The target is a STAS domain-containing protein from Bacillota: MSEIKFKVIKDGNEKKYIPLIRKMLNRSLMEIKECLSNNGYIDICSLDNIDGLQHMNELIDELQKKGAEIVLYENDRVVETEFLKNILESHFDTERYLQETDDKVIEQD

The starting binder is a nanobody (VHH): QLQLVESGGGLVQAGGSMRLSCAASRNDGIILVGWHRQAPGKQRELVAKIFLSRITYADSVKGRFTISRDNTKNTVYLQMNSLKVEDTAVYYCAAYDYEEEETYWGQGTQVTVSS

Structure prediction before any mutation:
């Protein structure tokens, strides 16, 4: 089972990130501070959990707006944050294709 | 483990140009490289960085400075054009190794812009 996970590179600006992480992940202040100071994974999500991946992508976007550098992993491989966006885009493209095919079958009746 | 050596600094007149180089002892695992600067009495600030494929500049240097990287030479460059007196600072090269989970810094190179 593949996991998508990320860390934030320590940069001395962790005060900017903590409130956002707490709000979006509903974690204790102590857990977040320990995670940031020890280079822990901020969030981990299974590849088949599309809602979780979408939530993770939103958190990453908001962290990047605040200046954070995000190291994203597929399992143990470092990937660009666009990798996650591509997974989500591919999922939604597949859903749209399947819906269009279903609509075409119905219309032929 | 990772050694960074800056070069190319010195004295330059306002409006002039200068290129800084940062030679790294290796390149594997290095996903973030950049230049920071610190003027006397001020905090160190980001100037420019390359993170994976993305380049970022501080607003104060946009359009005047260009960061680039040559992976075949393990070297990061900062081309500085249209230099101003406020660009006077010690410039530091930095690199983040994701396997070591550490940021490494060079010793710095002085850039002085005279009016």

The site centres on target strand residues Ile70 and Val71 and the nearby loops. From the binder's CDR1, Ile31 packs against target Val71. In CDR2, Lys49 forms a salt bridge with target Glu69, Phe51 rests on target Ile70, and Leu52 and Ser53 meet target Glu80. In CDR3, Tyr96 lies against target Ile9, Tyr98 against target Val78, and Glu101 reaches target Lys7 and Asn39.

Numbering is sequential along each chain and follows no antibody scheme. Each mutant is made from, and compared with, the best binder so far, called the template. Every structure and binding outcome here is computed rather than measured.

## Mutant 1: positions 30, 99 and 101

Changing Ile30 to Val in CDR1, with Glu99 to Lys and Glu101 to Ala in CDR3, gives a mutant predicted to bind better. Positions 30 and 99 make no steady contact before or after. Ala101 gives up the salt bridge to target Lys7 but still touches target Asn39. Binder Tyr98 gains packing on target Tyr73, while binder Lys49 loses packing on target Glu69. Less negative charge may suit this glutamate-bearing site, though no change is isolated. This mutant becomes the template.

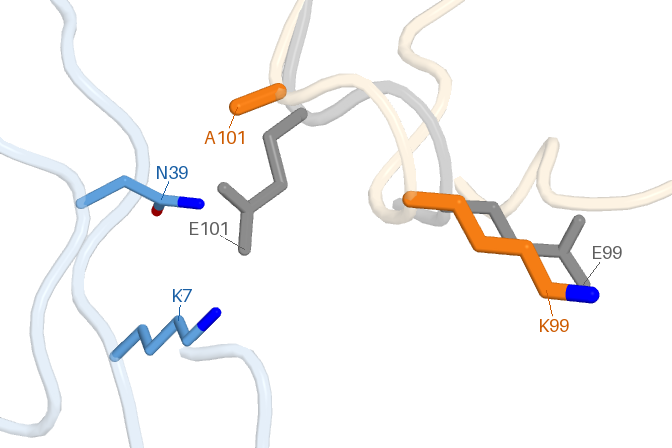
Glu101 to Ala and Glu99 to Lys, with old side chains gray, new ones orange, and target Lys7 and Asn39 blue. Only one of the repeated predictions is pictured each time, with dashes for its possible hydrogen bonds; only those that persist from model to model count as bonds in the text.

## Mutant 2: positions 51, 53 and 54

With Phe51 to Thr, Ser53 to Arg and Arg54 to Ala, all in CDR2, the binder greatly underperforms in silico. No reliable pose emerges. In the template, Phe51 and Arg54 only graze the target, whereas Ser53 hydrogen bonds to target Glu80 through backbone and side chain. A long arginine may not fit that close arrangement.

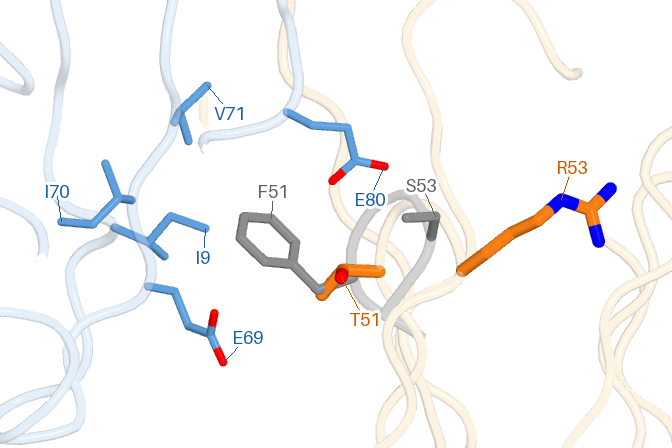
Phe51 to Thr and Ser53 to Arg, laid onto the template's pose near target Glu69, Ile70 and Glu80.

## Mutant 3: positions 31 and 96

Here the changes are Ile31 to Trp and Tyr96 to Trp, and predicted binding is far worse. The original residues lie against target Val71 and Ile9, respectively, while the mutant cannot be placed with confidence. Tryptophan keeps the hydrophobic character, so excess bulk at either position is a plausible cause.

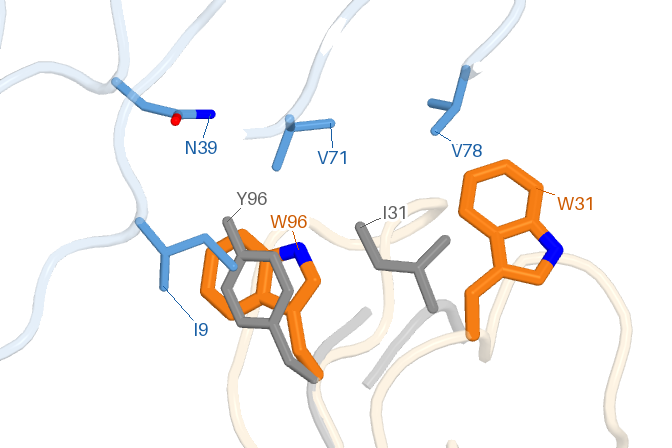
Ile31 to Trp and Tyr96 to Trp, overlaid on the template's pose with target Ile9, Asn39, Val71 and Val78.

## Mutant 4: positions 49 and 53

The combination of Lys49 to Asn and Ser53 to Asp underperforms by a wide margin in silico. Its pose is uncertain, but charge suggests an explanation. Asn49 cannot keep the salt bridge to target Glu69, and Asp53 puts a carboxylate where serine bonded to the negatively charged target Glu80.

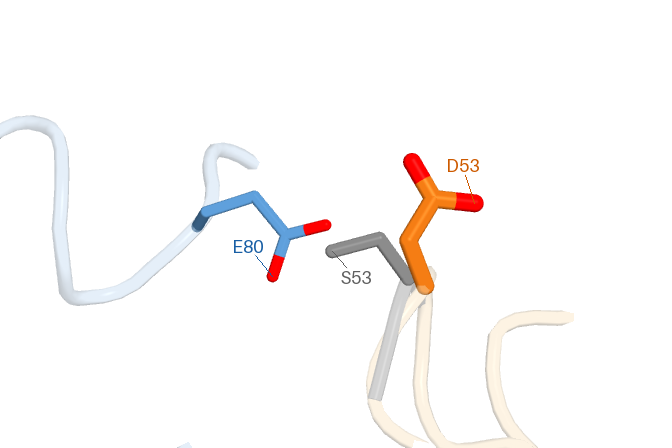
Ser53 to Asp beside target Glu80, using the template's pose.

## Mutant 5: positions 51, 52 and 101

A mutant carrying Phe51 to Leu, Leu52 to Phe and Ala101 to Glu is predicted to bind about as well as the template. Leu51 packs against target Glu69, Phe52 adds target Val79 to leucine's contacts, and Glu101 trades target Asn39 for the salt bridge to Lys7. Binder Leu32, Lys49 and Arg54 also gain packing, but Ser53 loses its backbone bond to target Glu80 and Tyr98 leaves target Tyr73. Gains and losses appear to cancel, and the template stays.

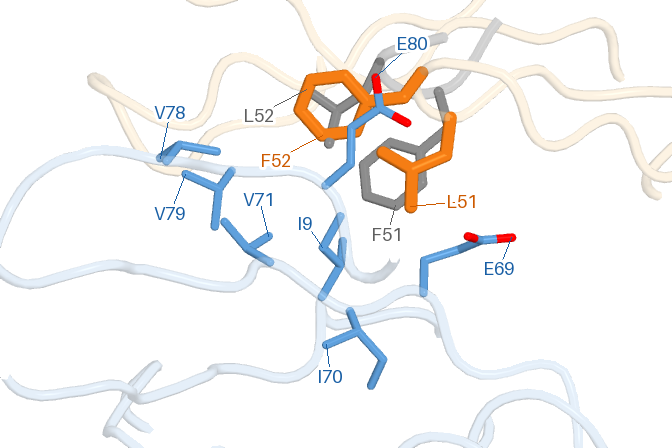
Leu52 to Phe and Phe51 to Leu, with target Glu69, Val78, Val79 and Glu80.

## Mutant 6: positions 31 and 51

Changing Ile31 to Val and Phe51 to Val makes predicted binding much worse. No dependable complex is found. Each side chain shrinks, so Val31 may fall short of target Val71, and Val51 may lose even phenylalanine's light contacts around target Ile70.

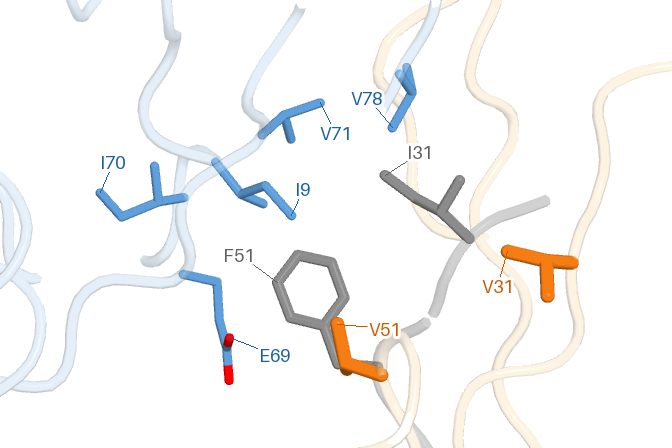
Phe51 to Val and Ile31 to Val, placed on the template's pose by target Glu69, Ile70 and Val71.

## Mutant 7: positions 49, 52 and 96

Together, Lys49 to Asp, Leu52 to Ala and Tyr96 to Asp leave the binder underperforming severely in silico. Without a trustworthy pose, we reason from the old contacts. Asp49 would face a like charge at target Glu69, Ala52 offers little surface to target Val78 and Glu80, and Asp96 brings charge to the nonpolar target Ile9.

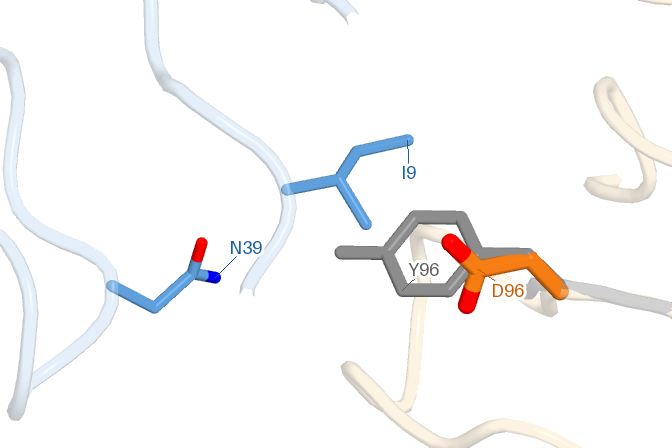
Tyr96 to Asp in the template's pose, with target Ile9 and Asn39.

## Mutant 8: positions 54 and 101

With Arg54 to Tyr and Ala101 to Ser, the nanobody is predicted to bind worse. Its placement is uncertain. In the template, Arg54 only brushes target Thr81 and Glu82, and Ala101 rests on target Asn39. These modest contacts do not readily explain the decline.

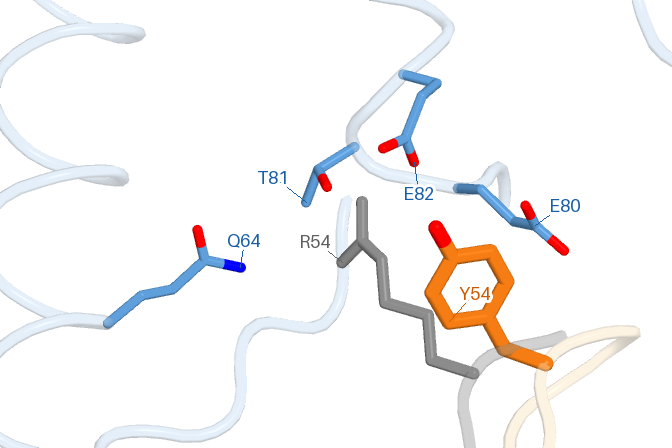
Arg54 to Tyr, with target Gln64, Glu80, Thr81 and Glu82.

## Mutant 9: positions 32 and 96

The pairing of Leu32 to Asn in CDR1 with Tyr96 to Val underperforms heavily in silico. Both original residues sit by target Ile9, tyrosine packing against it and leucine just reaching it. The mutant has no convincing pose, perhaps because a polar amide and a short valine cover this hydrophobic spot poorly.

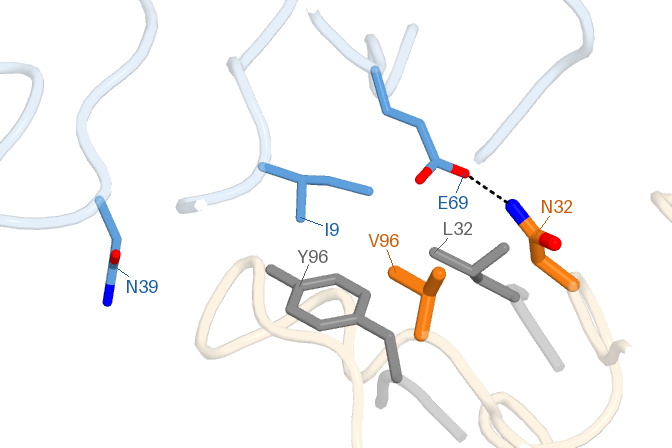
Tyr96 to Val and Leu32 to Asn, with target Ile9, Asn39 and Glu69.

## Mutant 10: positions 51 and 53

With Phe51 to Asn and Ser53 to Thr, the binder is predicted to bind far better. Where phenylalanine made glancing contacts, Asn51 hydrogen bonds to target Glu69 and the backbone of target Ile70. Thr53 keeps serine's bonds to target Glu80 and adds packing there. Binder Leu32 now packs against target Ile9 and Glu69, and binder Lys49 bonds to the backbone of target Gly67, although Leu52 loses target Val78.

The amide probably satisfies polar groups that a phenyl ring cannot, but this comparison does not separate the two changes. Both enter the new template.

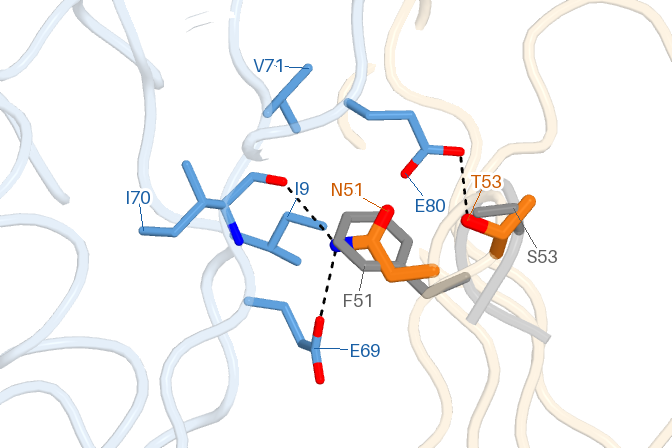
Phe51 to Asn and Ser53 to Thr, with target Glu69, Ile70 and Glu80.

## Mutant 11: positions 51, 54 and 101

This mutant combines Asn51 to Phe, Arg54 to Ser and Ala101 to Asp, and it greatly underperforms in silico. Position 51 loses its hydrogen bonds. Binder Leu32 leaves target Ile9, Lys49 loses target Gly67, and Thr53 no longer packs on target Glu80. Ser54 exchanges packing on target Gln64, a helix residue, for a hydrogen bond to Glu80, and Asp101 forms a salt bridge with target Lys7. These additions apparently cannot offset the losses.

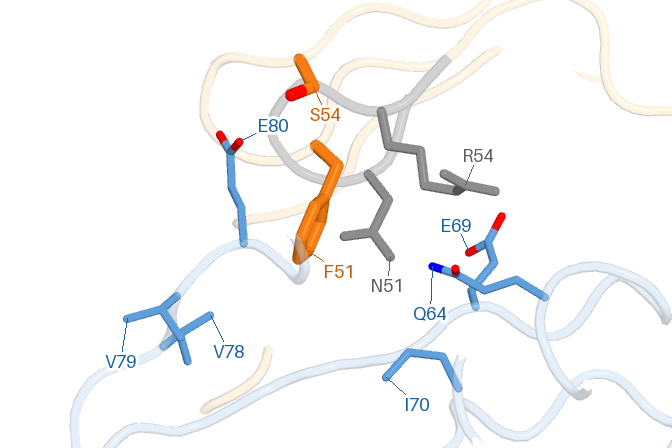
Asn51 to Phe and Arg54 to Ser, with target Gln64, Glu69, Ile70 and Glu80.

## Mutant 12: positions 51 and 101

After Asn51 to Leu and Ala101 to Glu, predicted binding is far worse. Leucine resembles asparagine in size, but its side chain cannot hydrogen bond and only skims target Glu69, Ile70 and Glu80. Binder Leu32 loses its packing and Lys49 its bond to target Gly67, while Glu101 regains target Lys7 and Leu52 regains target Val78. Leu51 and Glu101 were tolerated in mutant 5, so losing asparagine is the likelier cause.

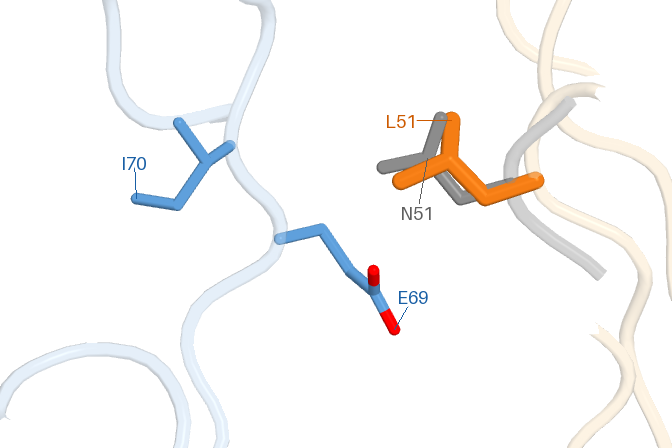
Asn51 to Leu beside target Glu69 and Ile70.

## Mutant 13: positions 52 and 96

Changing Leu52 to His and Tyr96 to Gln yields a mutant that underperforms badly in silico. Its position on the target is unresolved. The more polar replacements may be poor substitutes for leucine's packing on target Glu80 and the aromatic ring's on target Ile9.

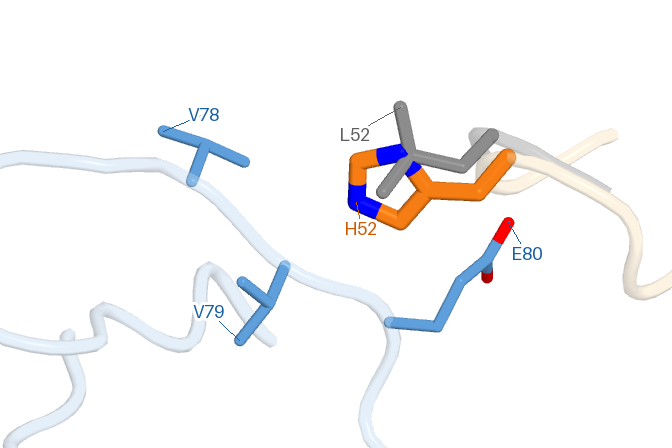
Leu52 to His, laid onto the template's pose with target Val78, Val79 and Glu80.

## Mutant 14: positions 49, 52 and 98

A binder with Lys49 to Tyr, Leu52 to Asn and Tyr98 to Phe is predicted to bind much worse. No reliable pose is available. Tyr49 lacks the charge that pairs with target Glu69, and Asn52 offers less nonpolar surface to target Glu80. Phe98 keeps the ring that meets target Tyr73 and Val78, so it seems the mildest change, though its own effect is unknown.

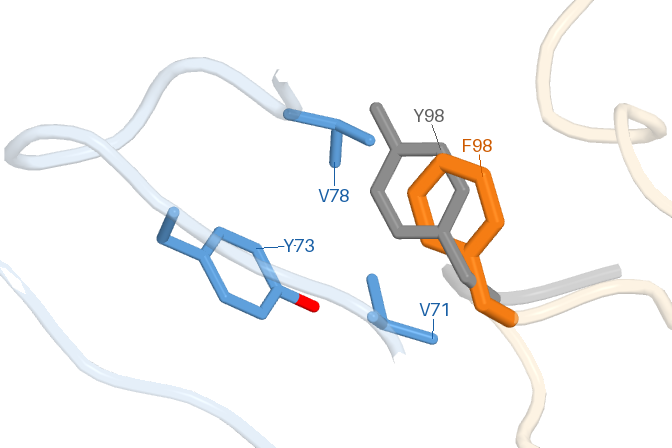
Tyr98 to Phe, overlaid on the template's pose with target Val71, Tyr73 and Val78.

## Mutant 15: positions 53 and 97

The combination of Thr53 to Ser and Asp97 to Asn outperforms the template in silico. Ser53 loses threonine's packing on target Glu80 but keeps the hydrogen bonds. Position 97, in CDR3, has no steady target contact in either form. The contacts do not explain the gain, though removing a negative charge may help. Both changes are carried forward.

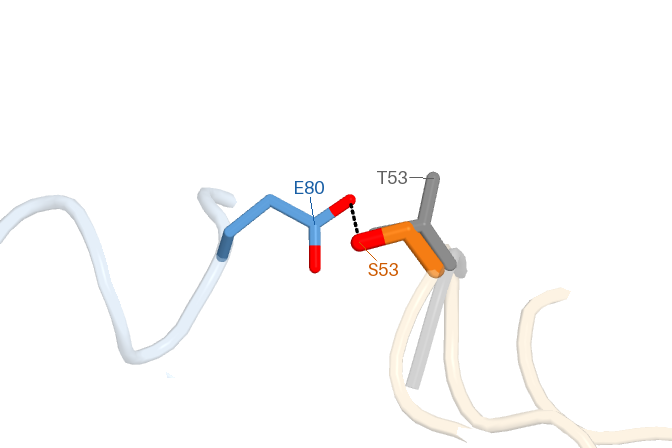
Thr53 to Ser beside target Glu80.

## Mutant 16: positions 32, 51 and 96

With Leu32 to Ile, Asn51 to Phe and Tyr96 to Phe, the mutant is predicted to bind far worse. It cannot be confidently positioned. Phe51 cannot reproduce asparagine's hydrogen bonds to target Glu69 and Ile70, echoing mutant 11. The other changes may also disturb packing around target Ile9.

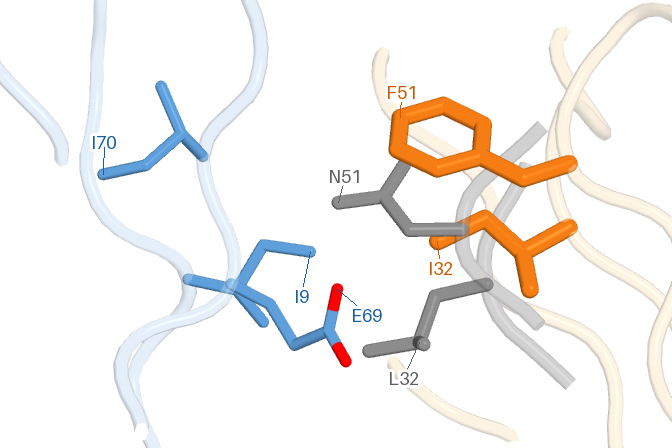
Asn51 to Phe and Leu32 to Ile, with target Ile9, Glu69 and Ile70.

## What the target wants

The best design overall is mutant 15: QLQLVESGGGLVQAGGSMRLSCAASRNDGVILVGWHRQAPGKQRELVAKINLSRITYADSVKGRFTISRDNTKNTVYLQMNSLKVEDTAVYYCAAYNYKEAETYWGQGTQVTVSS

It differs from the start by Ile30 to Val, Phe51 to Asn, Asp97 to Asn, Glu99 to Lys and Glu101 to Ala. It is predicted to bind far better than the starting nanobody, with a confidently modelled interface.

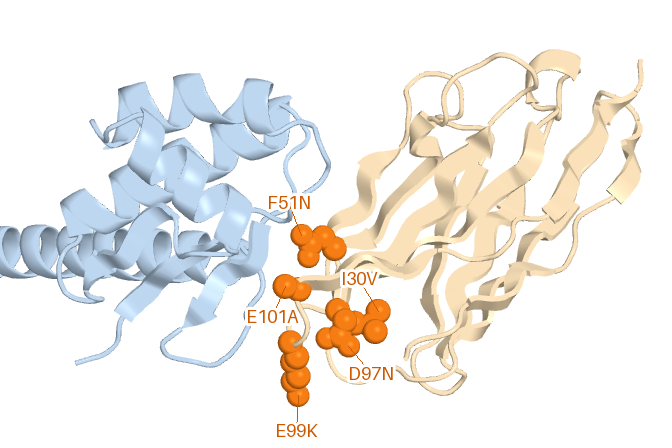
The whole final complex, with the target pale blue, the binder pale orange, and side chains that differ from the start as orange spheres.

The predictions favor a CDR2 that matches the target's acidic side chains and accessible backbone. That means a positive Lys49 for target Glu69 and Gly67, the amide of Asn51 for target Glu69 and Ile70, and a small hydroxyl residue at 53 for target Glu80. The case for Asn51 rests on several mutants, although it is never changed alone.

Around these bonds, they favor keeping the nonpolar and aromatic packing: Ile31 on target Val71, Leu32 and Tyr96 on target Ile9, Leu52 on target Glu80, and Tyr98 on target Tyr73 and Val78. Arg54 on target Gln64 and Ala101 on target Asn39 complete the interface.

They disfavor losing the charge at binder position 49, hydrophobic replacements for Asn51, charged residues at 53, small or polar residues at 52, and resizing Ile31 or replacing Tyr96. Restoring an acid at 101 to reach target Lys7 never accompanies a predicted gain. Because the changes come in groups, each of these preferences remains an inference.